# Fitting a nanobody to excinuclease ABC subunit C

How do you grip a surface that mixes oily and charged side chains? Our site on excinuclease ABC subunit C from Sphingomonadaceae sets tryptophans and leucines among arginines and glutamates, across helices, strands and loops. All structures and binding outcomes here are model predictions, and experiments might disagree with them.

The target, possibly one domain of the protein: MKRAYLYIMTNKPFGTLYIGMTNTLPARIFQHKNGTGSDFCRKNGLDRLVYIEEYSSPHEAIRREKAMKAWKRRWKTDLIIKANPGWRDLWDDLNA

The starting nanobody, our first lead: QVQLVESGGGLVQPGGSLRLSCAASGSIFGIISIGWYRQAPGEQRESVASMSVGIITKYADSVKGRFTISRDNAKNTVALQMNSLKPEDTAVYYCHADRYDPGEFTEYWGQGTQVTVSS

Structure prediction before any mutation:
């Protein structure tokens, strides 16, 4: 079963945003939290997972990731606020 | 562009259980949340349960501990398990989804499925 995840990392509510895509969400988020993921996340302390979209096809996730990286910042923060108004770290929900 | 189809409604005795299912078809690109609303006769439509980003669940106070929302990712379906049903749960239950395109939220609704809790 091919699952693909688009996700957003941040350091704090309304903080710096990192958009990524993976087919192994828990493992990839763990890498970001441990500083072995992206250099951008490590250098900017982006260790809070605040948004996830799941797709049944990697192609759809890639398309969404590319589009979202080109969005205005406000469009990205509006999306996060709608889906996760408390800016909760969703890591605990993944491991519950 | 998104079609939502509910199933699983019916008549059940108080204390019984039902499982509602919502299948999403068409383009599910950009769907950020999916959930259930209900409307009893003479009442306003109210949120029952929702799942945002596939993981954040919220429940109306009146159903907490009795209803559980879940996903079946293999079939692009969302289910509502309803246990310990009461007459006051009698309503038409609607599947609902939010789609986000930049600067715009769009809502989708199913046609509804009747749930009746009666002796």
């Amino acid at each position: 079963m091919k699952r693909a995840y688009l996700y957003i990392m941040t350091n704090k509510p309304f903080g710096t945003l990192y958009i990524g895509m993976t087919n192994t969400l828990p493992a990839r988020i763990f890498q970001h939290k441990n500083g072995t993921g992206s250099d951008f996340c490590r250098k900017n302390g982006l260790d809070r997972l605040v948004y996830i979209e799941e797709y049944s096809s990697p192609h759809e996730a890639i398309r969404r990731e590319k589009a979202m990286k080109a969005w205005k910042r406000r469009w990205k923060t509006d999306l996060i606020i709608k889906a996760n108004p408390g800016w909760r770290d969703l890591w605990d929900d993944l491991n519950a | 562009q998104v079609q939502l189809v509910e199933s699983g409604g019916g008549l059940v005795q108080p204390g019984g259980s039902l499982r509602l299912s919502c299948a999403a078809s068409g383009s599910i690109f950009g769907i950020i949340s999916i959930g259930w609303y209900r409307q009893a006769p003479g009442e306003q439509r109210e949120s029952v349960a929702s799942m945002s980003v596939g993981i954040i669940t919220k429940y109306a106070d009146s159903v907490k501990g009795r209803f559980t929302i879940s996903r079946d990712n293999a079939k692009n379906t969302v289910a509502l398990q309803m246990n310990s049903l009461k007459p006051e749960d009698t309503a038409v239950y609607y599947c609902h989804a939010d789609r986000y395109d930049p600067g715009e939220f769009t809502e989708y609704w199913g046609q509804g499925t009747q749930v009746t809790v009666s002796s």

Numbering is sequential along each chain, with no antibody scheme applied.

## 1. What does glutamate do at position 55?

The first substitution is I to E at position 55 in the nanobody's CDR2, where isoleucine rests against target L90, D93 and L94.

Result: The variant ranks worse, with no reliable binding pose. A negative charge probably suits neither the two leucines nor the aspartate.

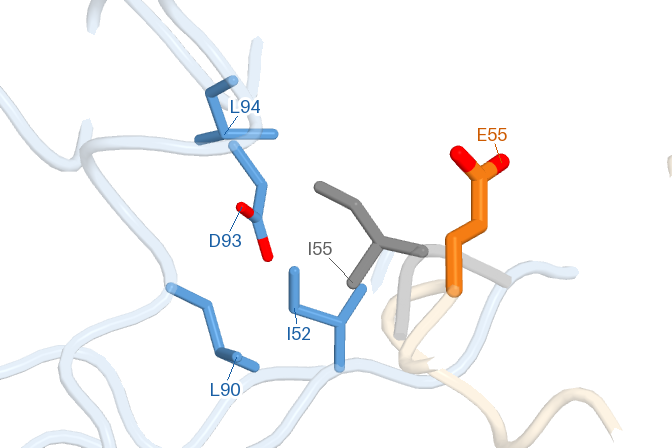
I to E at position 55 near target L90, D93 and L94, with the old side chain gray, the new orange and target residues blue. Each close-up shows one of several predicted models, with close polar atoms joined by dashes; only those that persist from model to model count as bonds in the text.

## 2. How does glutamine fare at position 100?

In CDR3, we try Y to Q at position 100. The tyrosine lies against target W71, W75 and L79, and hydrogen-bonds to W75's backbone. Its own backbone bonds to target R64.

Result: This ranks worse, and its placement is uncertain. Glutamine can hydrogen-bond, but likely cannot replace a broad ring among hydrophobic neighbors.

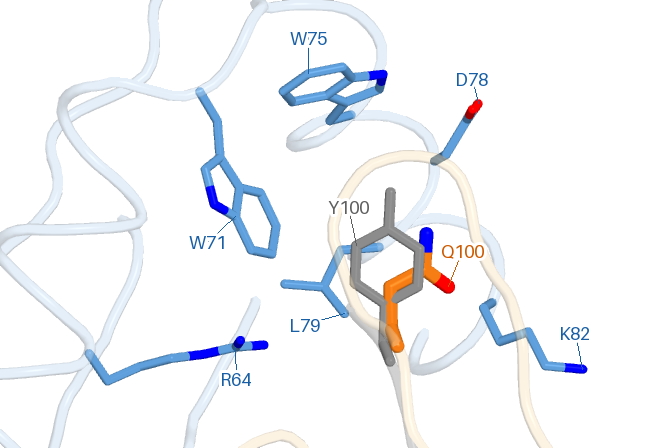
Y to Q at position 100, with target R64, W71, W75 and L79.

## 3. What about leucine at position 53?

V to L at position 53 enlarges a CDR2 side chain that touches target Y51 and I52.

Result: The ranking hardly moves, so valine stays. Leucine meets target Y51 and A83, and binder D98 gains a salt bridge to target K82. Contacts with target R3, R63 and L94 disappear, perhaps cancelling the gains.

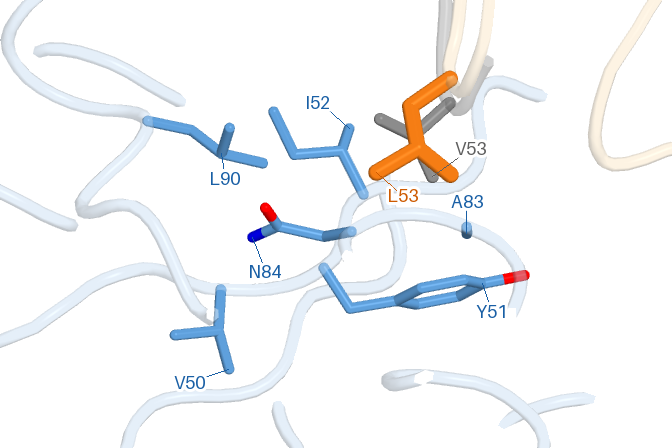
V to L at position 53, with target Y51, I52 and A83.

## 4. What does valine do at position 32?

I to V at position 32 removes one carbon from a CDR1 residue contacting target L79 and K82.

Result: The variant roughly ties with the current lead, which stays. Valine retains only L79, and binder Y100 loses its bond to target R64. A salt bridge from binder D98 to target K82 may compensate.

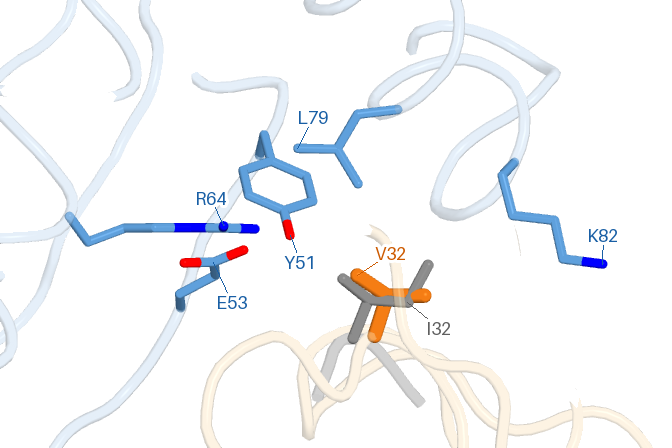
I to V at position 32, with target L79 and K82.

## 5. How does alanine fare at position 53?

V to A at position 53 shrinks the side chain lying against target Y51 and I52.

Result: It ranks far better and becomes the current lead. Alanine touches target Y51 and A83, while binder A53 and G54 both form backbone-to-backbone hydrogen bonds with target I52. Binder S52 also bonds to the backbone of target A83.

Leucine reaches the same two neighbors without these bonds, so the smaller side chain probably lets the loop approach the target strand closely enough to pair.

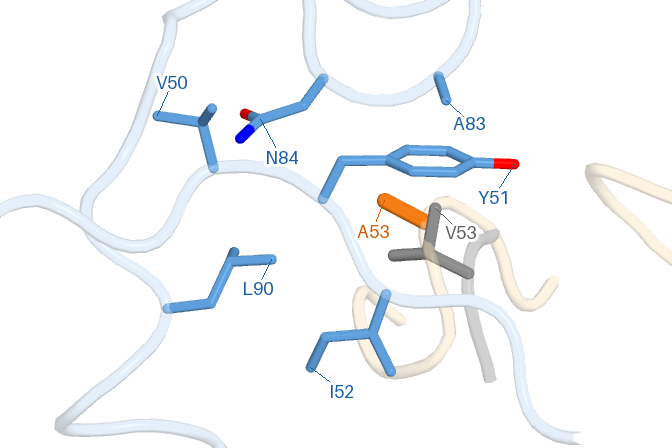
V to A at position 53, with target Y51, I52 and A83.

## 6. What about lysine at position 57?

T to K at position 57 adds a charge to CDR2, where threonine has no lasting target contact.

Result: The ranking is essentially unchanged, and threonine stays. Lysine finds no steady partner either.

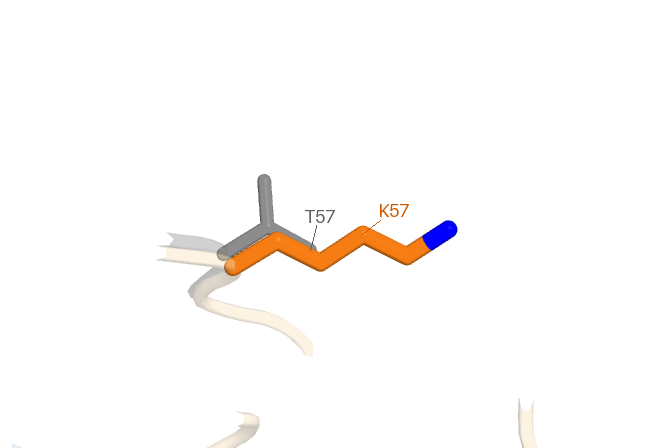
T to K at position 57, with no target residue near enough to draw.

## 7. What does leucine do at position 32?

I to L at position 32 moves the branch point of the side chain touching target L79 and K82.

Result: This variant ranks far worse. Leucine contacts target Y51 and A83 instead. Binder G30 loses its hydrogen bond to target Y55, and binder F29 and A53 each lose a contact. Shape seems to matter: an equally large, equally oily residue apparently unsettles two loops.

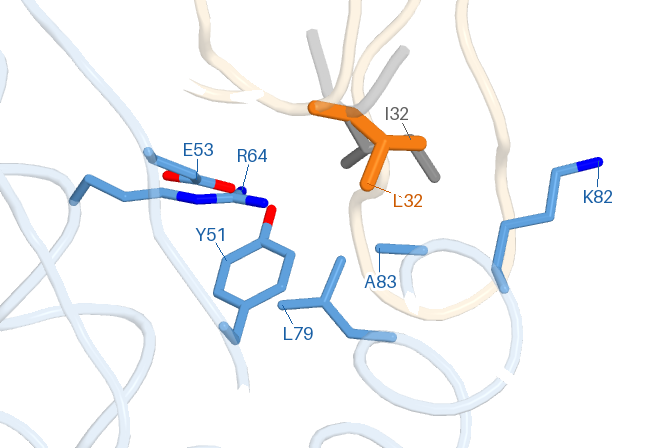
I to L at position 32, with target Y51, L79, K82 and A83.

## 8. How does threonine fare at position 52?

S to T at position 52 adds a methyl group. This CDR2 serine touches target A83 and hydrogen-bonds to its backbone.

Result: Threonine ranks worse. It loses A83 and only grazes target I52. The methyl may keep the hydroxyl from reaching its partner.

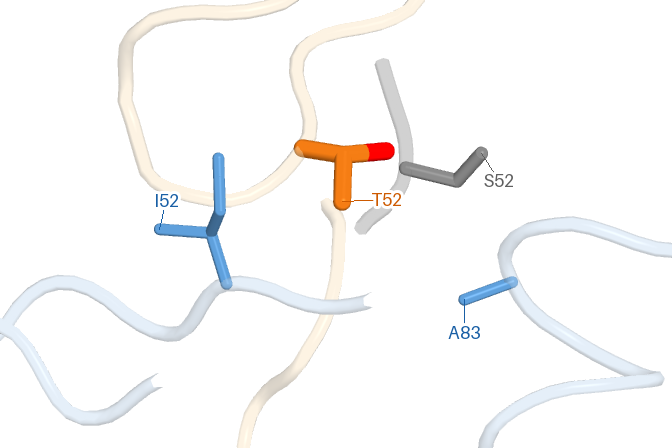
S to T at position 52, with target I52 and A83.

## 9. What about tyrosine at position 29?

F to Y at position 29 adds a hydroxyl to the CDR1 ring lying against target Y55, R63 and R64.

Result: The variant ranks better and takes over as the current lead. Tyrosine keeps all three contacts and adds a hydrogen bond to R64's backbone, a plausible source of the gain.

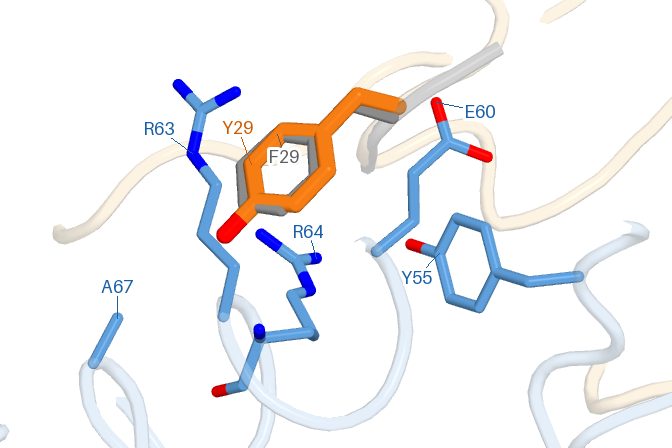
F to Y at position 29, with target Y55, R63 and R64.

## 10. What does methionine do at position 34?

I to M at position 34 alters a CDR1 residue with no persistent target contact.

Result: The two rank about level, so isoleucine stays. Methionine also remains off the interface, and a new contact between binder I28 and target Y55 brings no clear benefit.

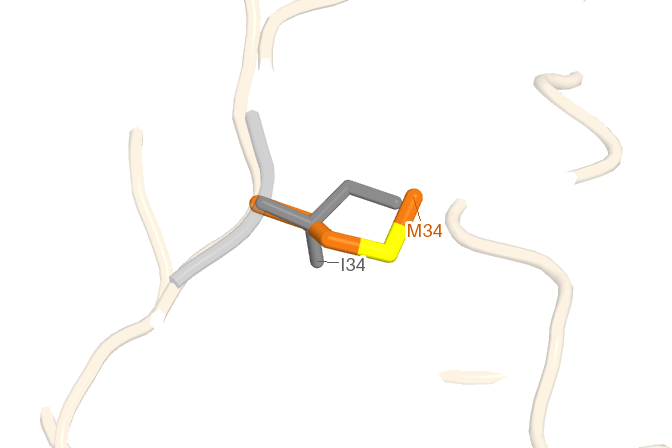
I to M at position 34, with no target residue within drawing range.

## 11. How does glycine fare at position 52?

S to G at position 52 removes the side chain that bonds to target A83.

Result: Glycine ranks worse. It holds no steady contact, binder A53 loses its backbone bond to target I52, and binder I32 leaves target K82. Serine likely helps hold the neighboring backbone in place.

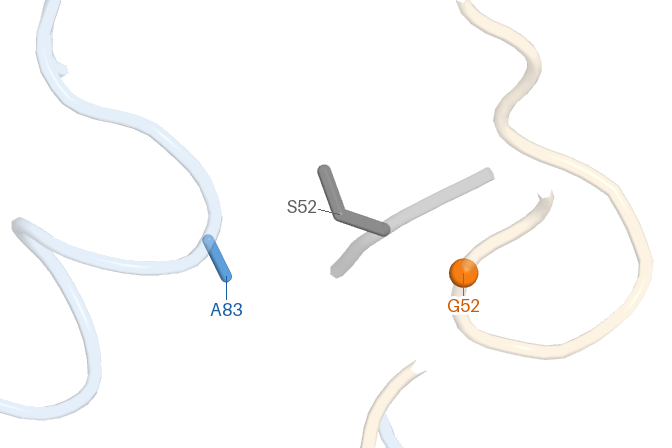
S to G at position 52, with target A83.

## 12. What about glutamate at position 102?

P to E at position 102 replaces a CDR3 proline nestled against target W71 and W75.

Result: Glutamate ranks better, and this is now the current lead. It keeps only the W75 contact, but neighboring binder D101 gains a salt bridge to target R64. Removing proline's rigid ring may let the loop adjust to form that pair.

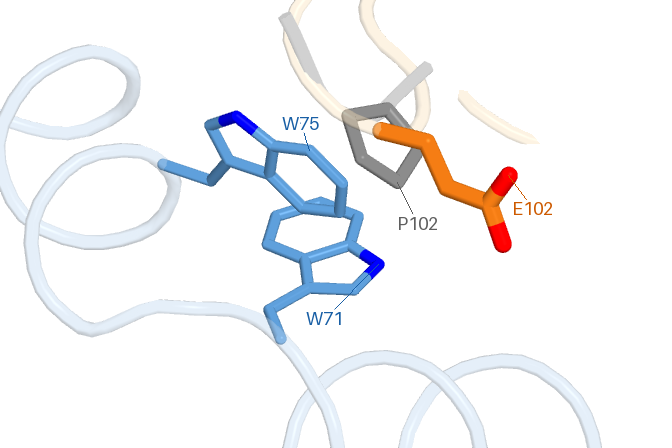
P to E at position 102, with target W71 and W75.

## 13. What does glutamine do at position 29?

Y to Q at position 29 replaces the ring against target Y55, R63 and R64 with a flexible amide.

Result: The variant ranks far worse. Glutamine keeps Y55 and R64 and bonds to the backbone of target E60, but loses R63. A hydrogen bond apparently cannot make up for the flat aromatic face.

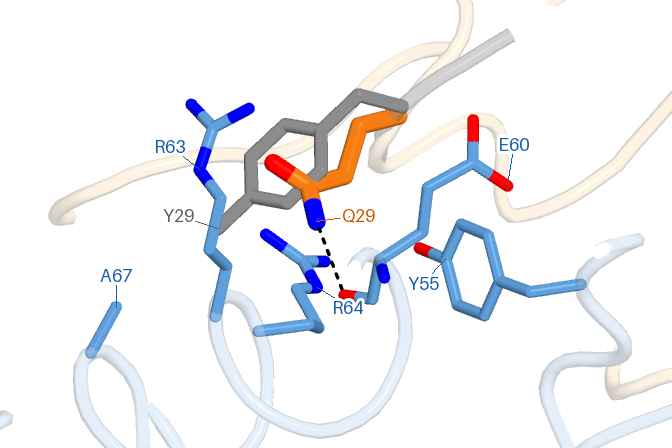
Y to Q at position 29, with target Y55, E60, R63 and R64.

## 14. How does phenylalanine fare at position 29?

Y to F at position 29 restores the original ring where tyrosine meets target Y55, R63 and R64.

Result: The reversal ranks worse, although all three contacts remain. This again favors the hydroxyl, but the current lead's model no longer shows its bond to R64, so the contacts leave the difference unexplained.

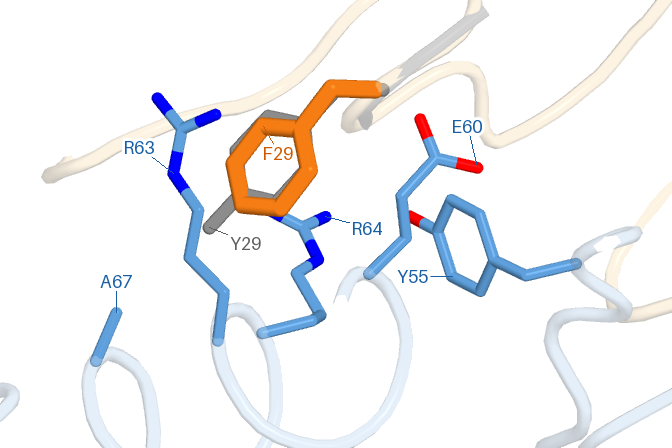
Y to F at position 29, with target Y55, R63 and R64.

## 15. What about valine at position 52?

S to V at position 52 puts a branched hydrocarbon where serine bonds to target A83.

Result: Valine ranks worse. It touches A83 but has no hydroxyl to offer, and binder A53 loses its backbone bond to target I52. All three replacements for serine lose the A83 hydrogen bond, suggesting a shared cause.

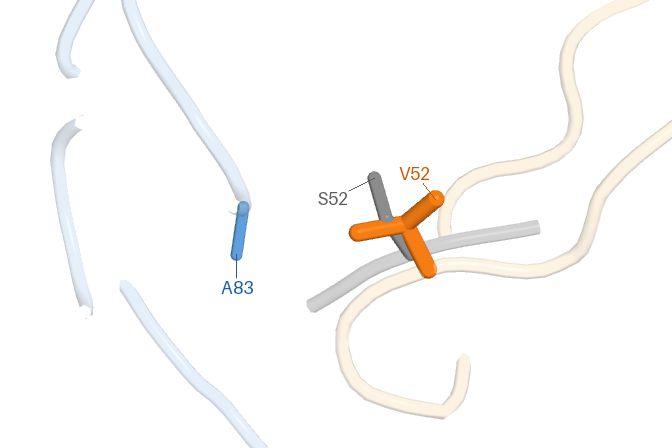
S to V at position 52, with target A83.

## 16. What does aspartate do at position 100?

Y to D at position 100 puts a short acid where the ring meets target W71, W75 and L79.

Result: It ranks far worse, with no trustworthy pose. Like glutamine, aspartate lacks the ring, and burying its charge here is probably an added cost.

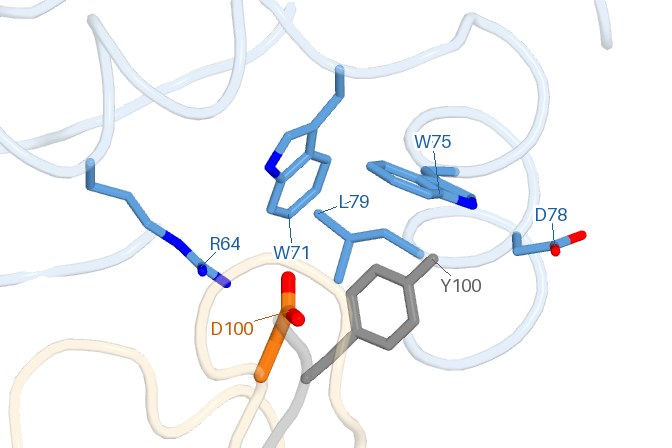
Y to D at position 100, overlaid on the earlier design's pose, with target R64, W71, W75 and L79.

## What does this target want?

The best design carries V to A at position 53, F to Y at position 29 and P to E at position 102. It ranks far better than the start, with a confidently predicted interface.

Its sequence: QVQLVESGGGLVQPGGSLRLSCAASGSIYGIISIGWYRQAPGEQRESVASMSAGIITKYADSVKGRFTISRDNAKNTVALQMNSLKPEDTAVYYCHADRYDEGEFTEYWGQGTQVTVSS

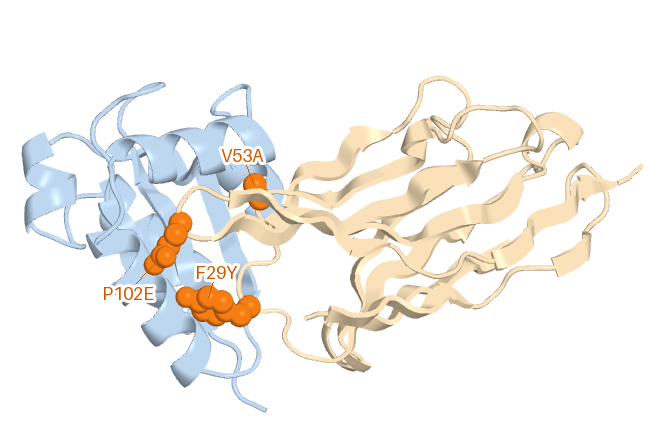
The final complex, with the target pale blue, the nanobody pale orange and the substituted side chains as orange spheres.

The predictions favor two nanobody tyrosines: Y29 against target Y55, R63 and R64, and Y100 against target W71, W75 and L79. In CDR2, they favor small residues beside the target strand, with S52 bonding to target A83 and A53 allowing backbone pairing with target I52.

Binder position 55 appears to want a hydrophobic side chain for target L90 and L94, and position 32 a beta-branched one, isoleucine or valine, for target L79. Glutamate is preferred over proline at 102, possibly because it lets binder D101 reach target R64.

The predictions argue against acids at binder positions 55 and 100, losing either aromatic ring, leucine at 32, bulk at 53 and replacing the serine at 52.